# Minibinder mutations against a Flavobacterium DUF2004 domain-containing protein

The binder covers a surface of the Flavobacterium DUF2004 domain-containing protein made up of several strands, a neighbouring helical stretch and the loops around them. It is a chemically mixed surface, with aromatic and aliphatic side chains lying among polar and charged ones.

Target sequence: MHKTTFLFFWLLLQVQAQSGLPLVKGFEKADFTHPDQQEYQRSWVVNQRSIVLDIYFDNPQTNAEELQQINAFIAQIDTWDNQFCQQFKTDIQSGTKNMVRDYFEFHSELINGKSDQFLKMTRLKRIGIFPNSPEYYAVFDYSLDPEQTDYLLVITVDKNGKILSITIES

Starting design, an 80-residue minibinder: MKSAELLAIGFDILRRADDADDDPDARRYRLSFLFQAPDGTEITIISRVRGRSADEAVAAVRAVAAEEGITVVDARPLRP

Folding the sequences together gives this model.
Amino acid sequence: MHKTTFLFFWLLLQVQAQSGLPLVKGFEKADFTHPDQQEYQRSWVVNQRSIVLDIYFDNPQTNAEELQQINAFIAQIDTWDNQFCQQFKTDIQSGTKNMVRDYFEFHSELINGKSDQFLKMTRLKRIGIFPNSPEYYAVFDYSLDPEQTDYLLVITVDKNGKILSITIES
Amino acid sequence: MKSAELLAIGFDILRRADDADDDPDARRYRLSFLFQAPDGTEITIISRVRGRSADEAVAAVRAVAAEEGITVVDARPLRP
């Protein structure tokens, strides 16, 4: 009896260890249950940093297709964050006018004109998702430092993470 | 002028327009503005600006921009 109980407990620990691998990020219909609520806010982890995840529905109730699309999108956020940060590096070094270099130059005094410091400090703070607008699906809000600037560097993407625009917002 | 200089002027215009409206019925509208300096330099800035309507918020921004000699070439409401 003791050996059988111990082996069963050990097997349960192995199952729990396997199920304890990084959980698949996702939402269920129950996460959007308030009958008149169209805007939902969550704390979310992207590349080991906490951000605000906002979801804005056209209607108070989400459907299964919208939910499936949100979950597919969210599964890629870490990859897109890494790609967008690389885009910032490329755009600062570009010889052509662009919004990333304008944002960098505007904040030059805060970072002593140093692009490596800009790239180190500029971080994703918020994602806004518009599930009913696949062509303008999400906005990614980056800030150099929310304590020192109210201005955001904003990337707008479609449902597949394709960059539609890079803008500066206040 | 440089784009970053126009950006600073545009942010000042938007902040002043937003601060000037203390009407309790005003709401903030998310708006896209294309600012143009006299030398032809342009910058697009998205900002939330108070007004009793989107048109009133745009009019407030145009008024402040005019004081600075800056043209609002385009102004469009965006999703909230």
């Amino acid at each position: 009896m003791h050996k059988t109980t111990f082996l069963f407990f050990w097997l349960l620990l192995q199952v729990q260890a396997q199920s304890g691998l990084p959980l698949v990020k996702g939402f269920e219909k129950a996460d959007f249950t308030h009958p008149d609520q169209q805007e939902y806010q969550r704390s979310w982890v992207v590349n080991q940093r906490s951000i605000v995840l906002d979801i804005y529905f056209d209607n108070p109730q989400t459907n299964a297709e919208e939910l499936q699309q949100i979950n597919a999108f969210i599964a890629q956020i870490d990859t897109w964050d890494n790609q967008f940060c690389q885009q910032f590096k490329t755009d600062i070094q570009s010889g052509t006018k662009n919004m990333v270099r304008d944002y960098f130059e505007f904040h030059s005094e805060l970072i002593n004109g140093k692009s490596d410091q800009f790239l180190k400090m500029t971080r994703l703070k918020r994602i806004g998702i518009f599930p009913n607008s696949p062509e303008y699906y999400a906005v990614f809000d980056y800030s150099l430092d929310p304590e020192q600037t109210d201005y955001l560097l904003v990337i707008t993407v479609d449902k597949n993470g394709k960059i539609l625009s890079i803008t500066i917002e206040s | 002028m440089k784009s970053a200089e126009l950006l600073a002027i545009g942010f000042d215009i938007l902040r002043r327009a937003d601060d000037a409206d203390d009407d309790p019925d005003a709401r903030r509208y998310r708006l896209s503005f294309l600012f143009q300096a006299p030398d032809g330099t342009e910058i697009t800035i998205i900002s939330r600006v108070r007004g009793r309507s989107a048109d009133e918020a745009v009019a407030a921004v145009r008024a402040v921009a005019a004081e600075e000699g800056i043209t609002v070439v385009d102004a469009r409401p965006l999703r909230p």

All structures and effects on binding described here come from computation, and none is measured. Each variant carries one mutation and is compared with the template, meaning the best design up to that point.

## R79Q

R79Q, in the loop at the binder's C-terminal end, ranks about level with the starting design. Neither design can be placed on the target with confidence, so there are no reliable contacts to compare for Arg79 and Gln79. Exchanging a positive side chain for a neutral amide makes no evident difference, and the starting design remains the template.

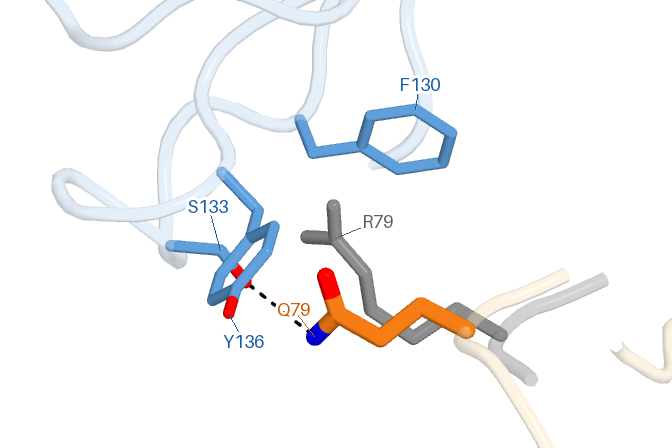
R79Q, with the old side chain in gray, the new one in orange, and target residues Phe130, Ser133 and Tyr136 in blue. Only one of the repeated predictions is pictured each time, with dashes for its possible hydrogen bonds; some don't hold up in repeat predictions, and the text doesn't count them.

## R79K

R79K is predicted to bind more tightly than the starting design. Whereas the Arg79 design has no dependable placement, Lys79 rests against the target's Tyr136, a loop residue, and forms a backbone hydrogen bond with it.

Arginine and lysine are both positive, so charge alone cannot explain the gain. Lysine's slim, flexible chain may fit beside the aromatic ring more easily than either arginine or glutamine does. R79K is carried forward in the template.

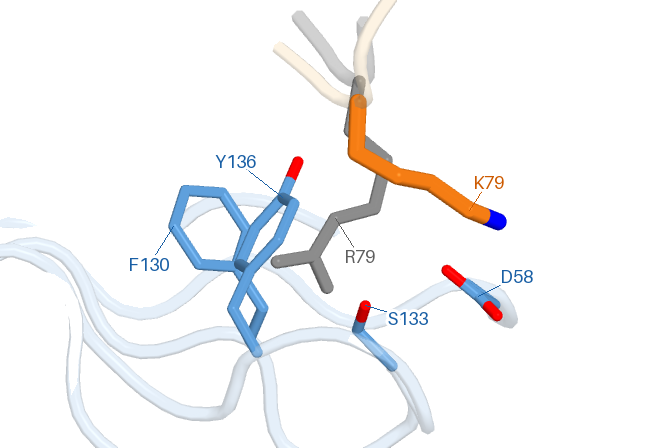
R79K, shown with Asp58, Phe130, Ser133 and Tyr136 of the target.

## I46R

I46R, in the binder's second strand, is expected to reduce affinity. In the template, the Ile46 side chain lies against the target's Thr167 and Glu169, while its backbone hydrogen-bonds to the backbone of target residues Ile168 and Ser170, as in paired β-strands.

With Arg46, the binder's position becomes uncertain. An arginine near a glutamate might look attractive, but the β-branched isoleucine probably serves better by favoring the strand shape and packing compactly. The template keeps Ile46.

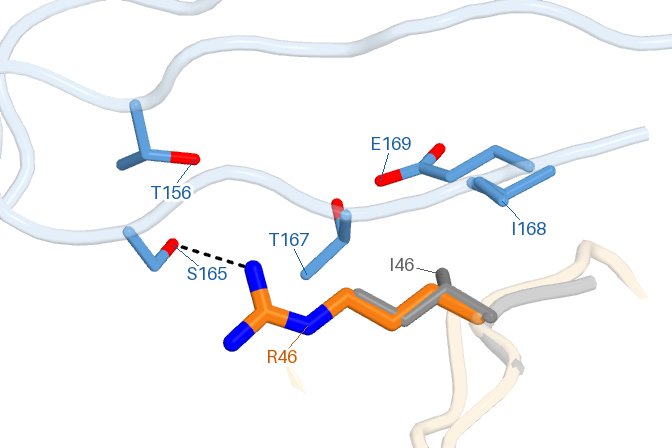
I46R, shown with target residues Thr156, Ser165, Thr167, Ile168 and Glu169.

## R30E

R30E brings a large predicted loss. Arg30, on the binder's first strand, forms a salt bridge with the target's Glu169, and the Glu30 variant has no reliable binding arrangement. Reversing the charge would remove that attraction and bring two carboxylates near each other, a likely reason for the size of the drop. The mutation is discarded.

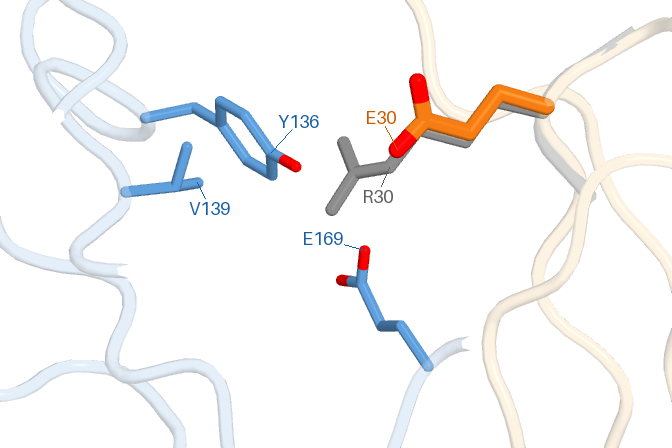
R30E alongside the target's Tyr136, Val139 and Glu169.

## I43G

The I43G variant ranks lower than the template. Ile43, on the binder's second strand, makes a hydrophobic contact with Met99 in the helical part of the target. With glycine there, the complex cannot be modelled with confidence. Glycine has no side chain to offer the methionine and tends to loosen strands, and either effect could contribute. Ile43 stays.

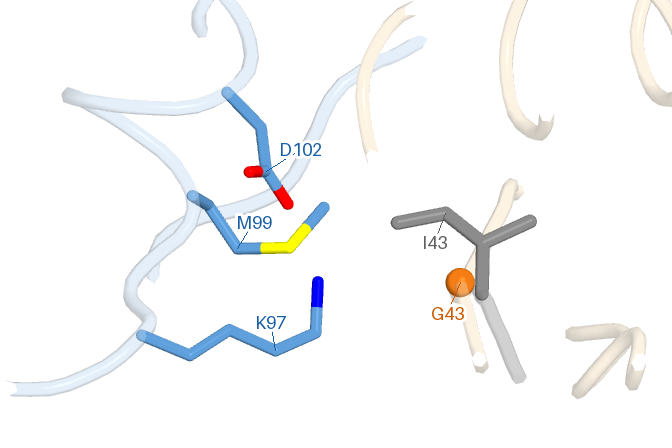
I43G with Lys97, Met99 and Asp102 of the target.

## A4L

A4L, in the binder's first helix, is predicted to diminish binding sharply. The methyl group of Ala4 sits against Glu105 on a target helix, while the leucine variant has no trustworthy placement. Alanine lets helices approach closely, so a plausible reading is that leucine needs more room than this spot offers. The template is unchanged.

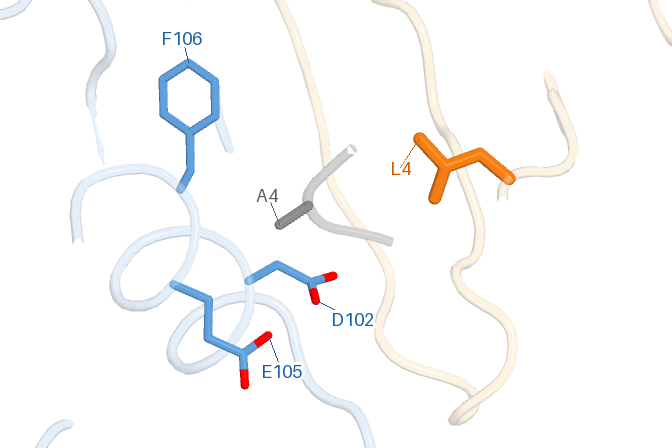
A4L, with the variant laid onto the earlier design's pose beside target residues Asp102, Glu105 and Phe106.

## A4Y

With A4Y, the binder is predicted to bind far more weakly. The modelled contact between Ala4 and the target's Glu105 again gives way to an uncertain complex. Tyrosine has a hydroxyl that could in principle bond to a glutamate, yet it fares poorly just as leucine does. Their shared bulk is the likelier problem, and Ala4 is retained.

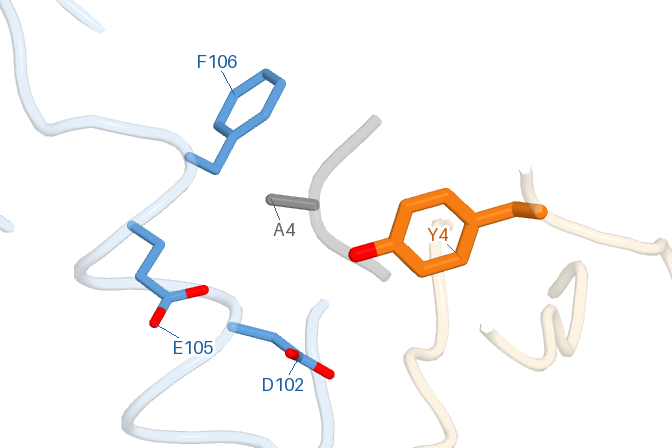
A4Y, superimposed on the earlier design's pose, with the target's Asp102, Glu105 and Phe106.

## L7V

L7V gives a predicted loss. Leu7 extends from the binder's first helix to touch both Phe106, on a target helix, and Ile168, on a target strand. No dependable contacts can be assigned to Val7. Valine is still hydrophobic, but it is shorter and less favorable in a helix, so it may fail to span this patch. The template keeps Leu7.

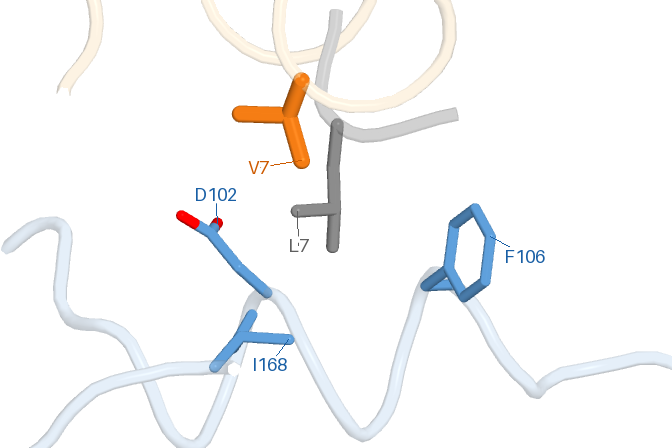
L7V with target residues Asp102, Phe106 and Ile168.

## R30Y

R30Y is expected to enhance affinity. The salt bridge from Arg30 to the target's Glu169 is replaced by a hydrogen bond from Tyr30, which also lies against that glutamate. Elsewhere, the binder's Leu78 gains a contact with the target's Tyr136.

Set beside R30E, this suggests that position 30 can work without a positive charge if it still offers Glu169 a hydrogen-bond donor. The added packing may account for the advantage in this setting. The template now carries R30Y and R79K.

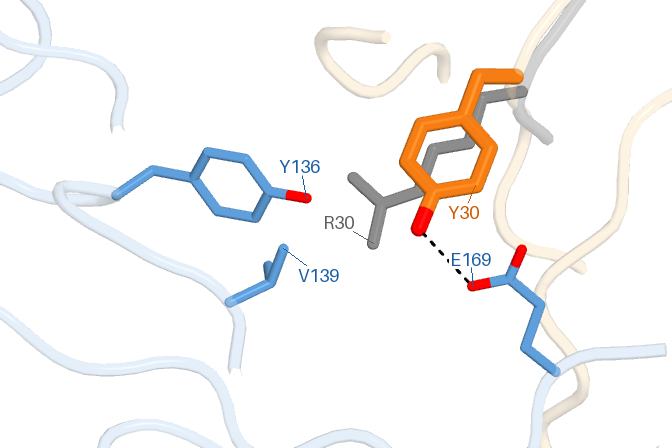
R30Y, shown with Tyr136, Val139 and Glu169 of the target.

## S47G

S47G ranks far lower than the template. Ser47, on the binder's second strand, hydrogen-bonds to the target's C-terminal Ser170, whereas Gly47 only grazes it. The binder's Phe11 also changes partners on the target, losing Phe106 and picking up Glu169.

The missing hydrogen bond and a more flexible strand could both matter, and the change at Phe11 suggests that the disturbance reaches the first helix. The mutation is not kept.

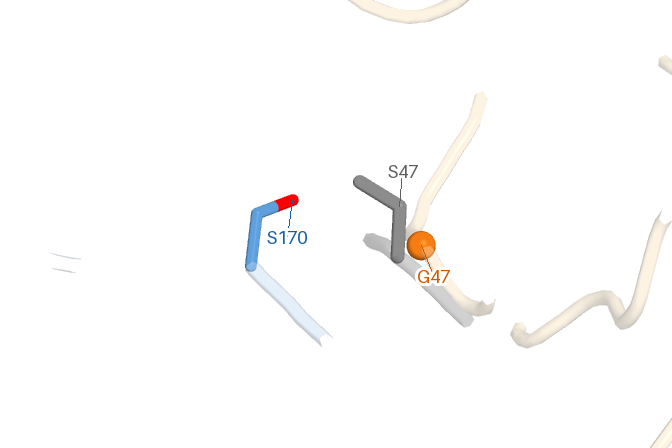
S47G beside the target's Ser170.

## G10L

G10L, in the binder's first helix, is predicted to boost binding. Neither Gly10 nor Leu10 makes a persistent contact with the target, so the contacts do not explain the result. Leucine favors helices much more than glycine does, and it may steady the helix that presents the binder's Leu7 and Phe11. G10L joins R30Y and R79K in the template.

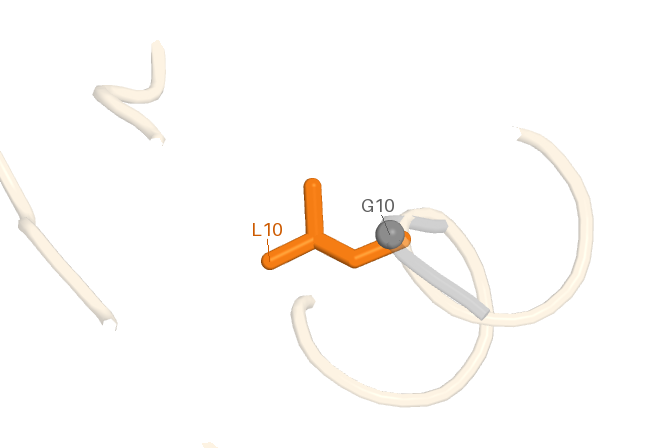
G10L, with no target residue near enough to be drawn.

## P77Q

P77Q leaves predicted binding essentially unchanged. Position 77 is in the binder's third strand, and neither proline nor glutamine engages the target consistently there. That fits a position with little direct part in the interface. The template keeps Pro77.

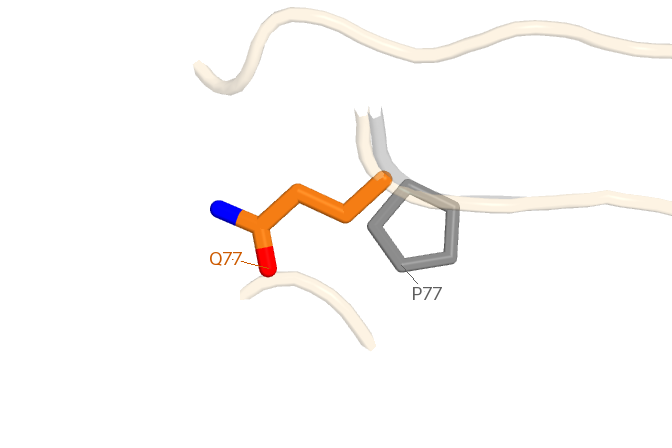
P77Q, with no target residue within drawing distance.

## Y30R

Y30R, which restores the original residue, yields a predicted gain. Tyr30's hydrogen bond and packing with the target's Glu169 give way to a salt bridge from Arg30 to the same residue.

Tyrosine ranks above arginine when the binder has Gly10, but the order reverses with Leu10, the only other difference between the two comparisons. The helix mutation may subtly alter how position 30 meets the target, though the contacts do not show how, and variability in the predictions could also play a part. The template takes Arg30 and retains G10L and R79K.

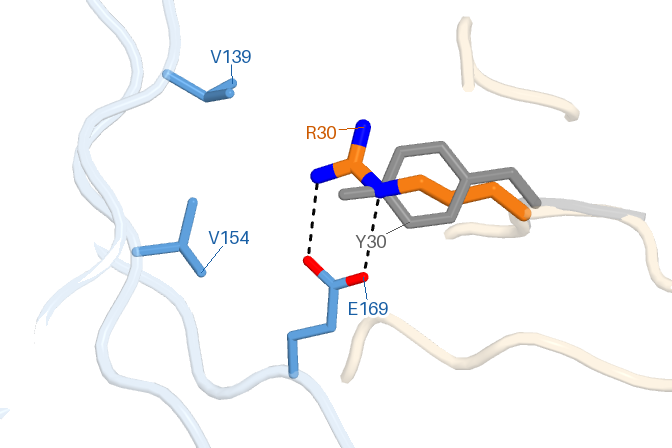
Y30R with target residues Val139, Val154 and Glu169.

## P80L

P80L, at the binder's last residue, is predicted to bind more weakly. Pro80 nestles against the target's Tyr56. Leu80 gives up that contact and only brushes the target's Glu39, Arg126 and Phe130. Proline rings often sit well on aromatic faces, and proline also restrains the backbone, so the more mobile leucine probably holds the chain end less securely. Pro80 stays.

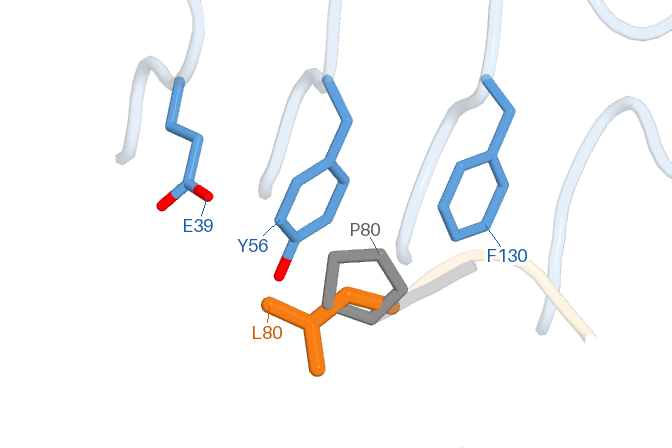
P80L alongside Glu39, Tyr56 and Phe130 of the target.

## I46G

I46G is expected to reduce affinity. Gly46 preserves the backbone hydrogen bonds to the target's Ile168 and Ser170, but the side-chain packing against Thr167 and Glu169 disappears. Other binder residues lose contacts as well: Phe11 leaves the target's Ser170, and the salt bridges from Arg48 to Glu169 and from Lys79 to Asp58 break.

In exchange, the binder's Leu78 meets the target's Glu169, and Pro80 gains a backbone hydrogen bond with the target's Arg126 and a contact with Phe130. These apparently do not compensate. Together with I46R, the result suggests that isoleucine's compact hydrophobic side chain adds something beyond backbone pairing. The mutation is dropped.

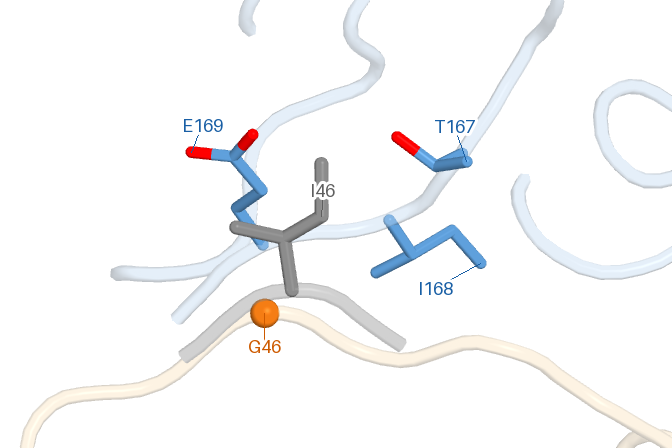
I46G with the target's Thr167, Ile168 and Glu169.

## The final design

The best design overall is the template produced by Y30R. It differs from the start only by G10L and R79K, yet it ranks far higher and has a confidently predicted interface.

Final sequence: MKSAELLAILFDILRRADDADDDPDARRYRLSFLFQAPDGTEITIISRVRGRSADEAVAAVRAVAAEEGITVVDARPLKP

In the binder's first helix, Ser3 hydrogen-bonds to the target's Asp102, Leu7 touches Asp102, Phe106 and Ile168, and Phe11 lies among Phe106, Tyr151, Ile168 and Ser170. The second strand runs along the target's C-terminal residues, where the binder's Arg30 and Arg48 form salt bridges with Glu169. In the binder's tail, Lys79 now forms a salt bridge with the target's Asp58, hydrogen-bonds to Ser133 and rests against Phe130 and Tyr136, while Pro80 meets Tyr56.

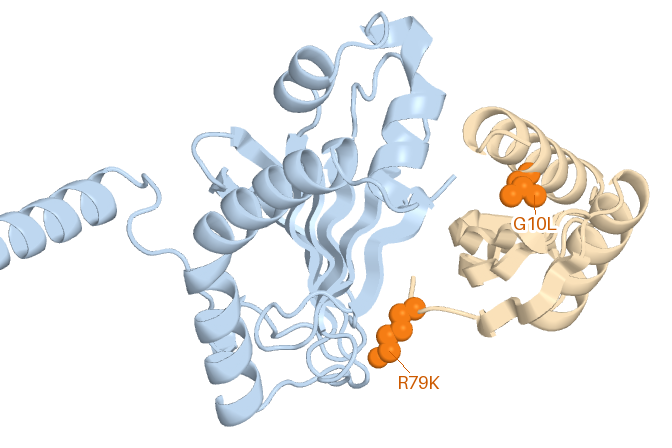
The whole final complex, with the target in pale blue, the binder in pale orange and the side chains that differ from the start as orange spheres.

## What this target wants from a binder

The predictions favor a binder strand that pairs with the backbone of the target's Ile168 and Ser170 and supports that pairing with side chains. Isoleucine at binder position 46 covers the target's Thr167 and Glu169, serine at 47 bonds to Ser170, and isoleucine at 43 reaches Met99. Glycine at any of these positions ranks lower, as does arginine at 46.

Opposite the target's Glu169, they favor a hydrogen-bond donor at binder position 30: arginine in the final design, or tyrosine in the Gly10 background. A negative charge there is the change to avoid.

Along the binder's first helix, the preferred pattern is a small alanine at 4, where bulky residues bring large predicted losses, and leucine over the shorter valine at 7, next to Phe11 on the target's hydrophobic patch. Leucine at 10 is favored over glycine, apparently through an indirect effect. At the tail, the predictions favor lysine at 79, which offers both a hydrocarbon chain for the target's aromatic rings and a charged tip for Asp58, followed by proline at 80 against the target's Tyr56.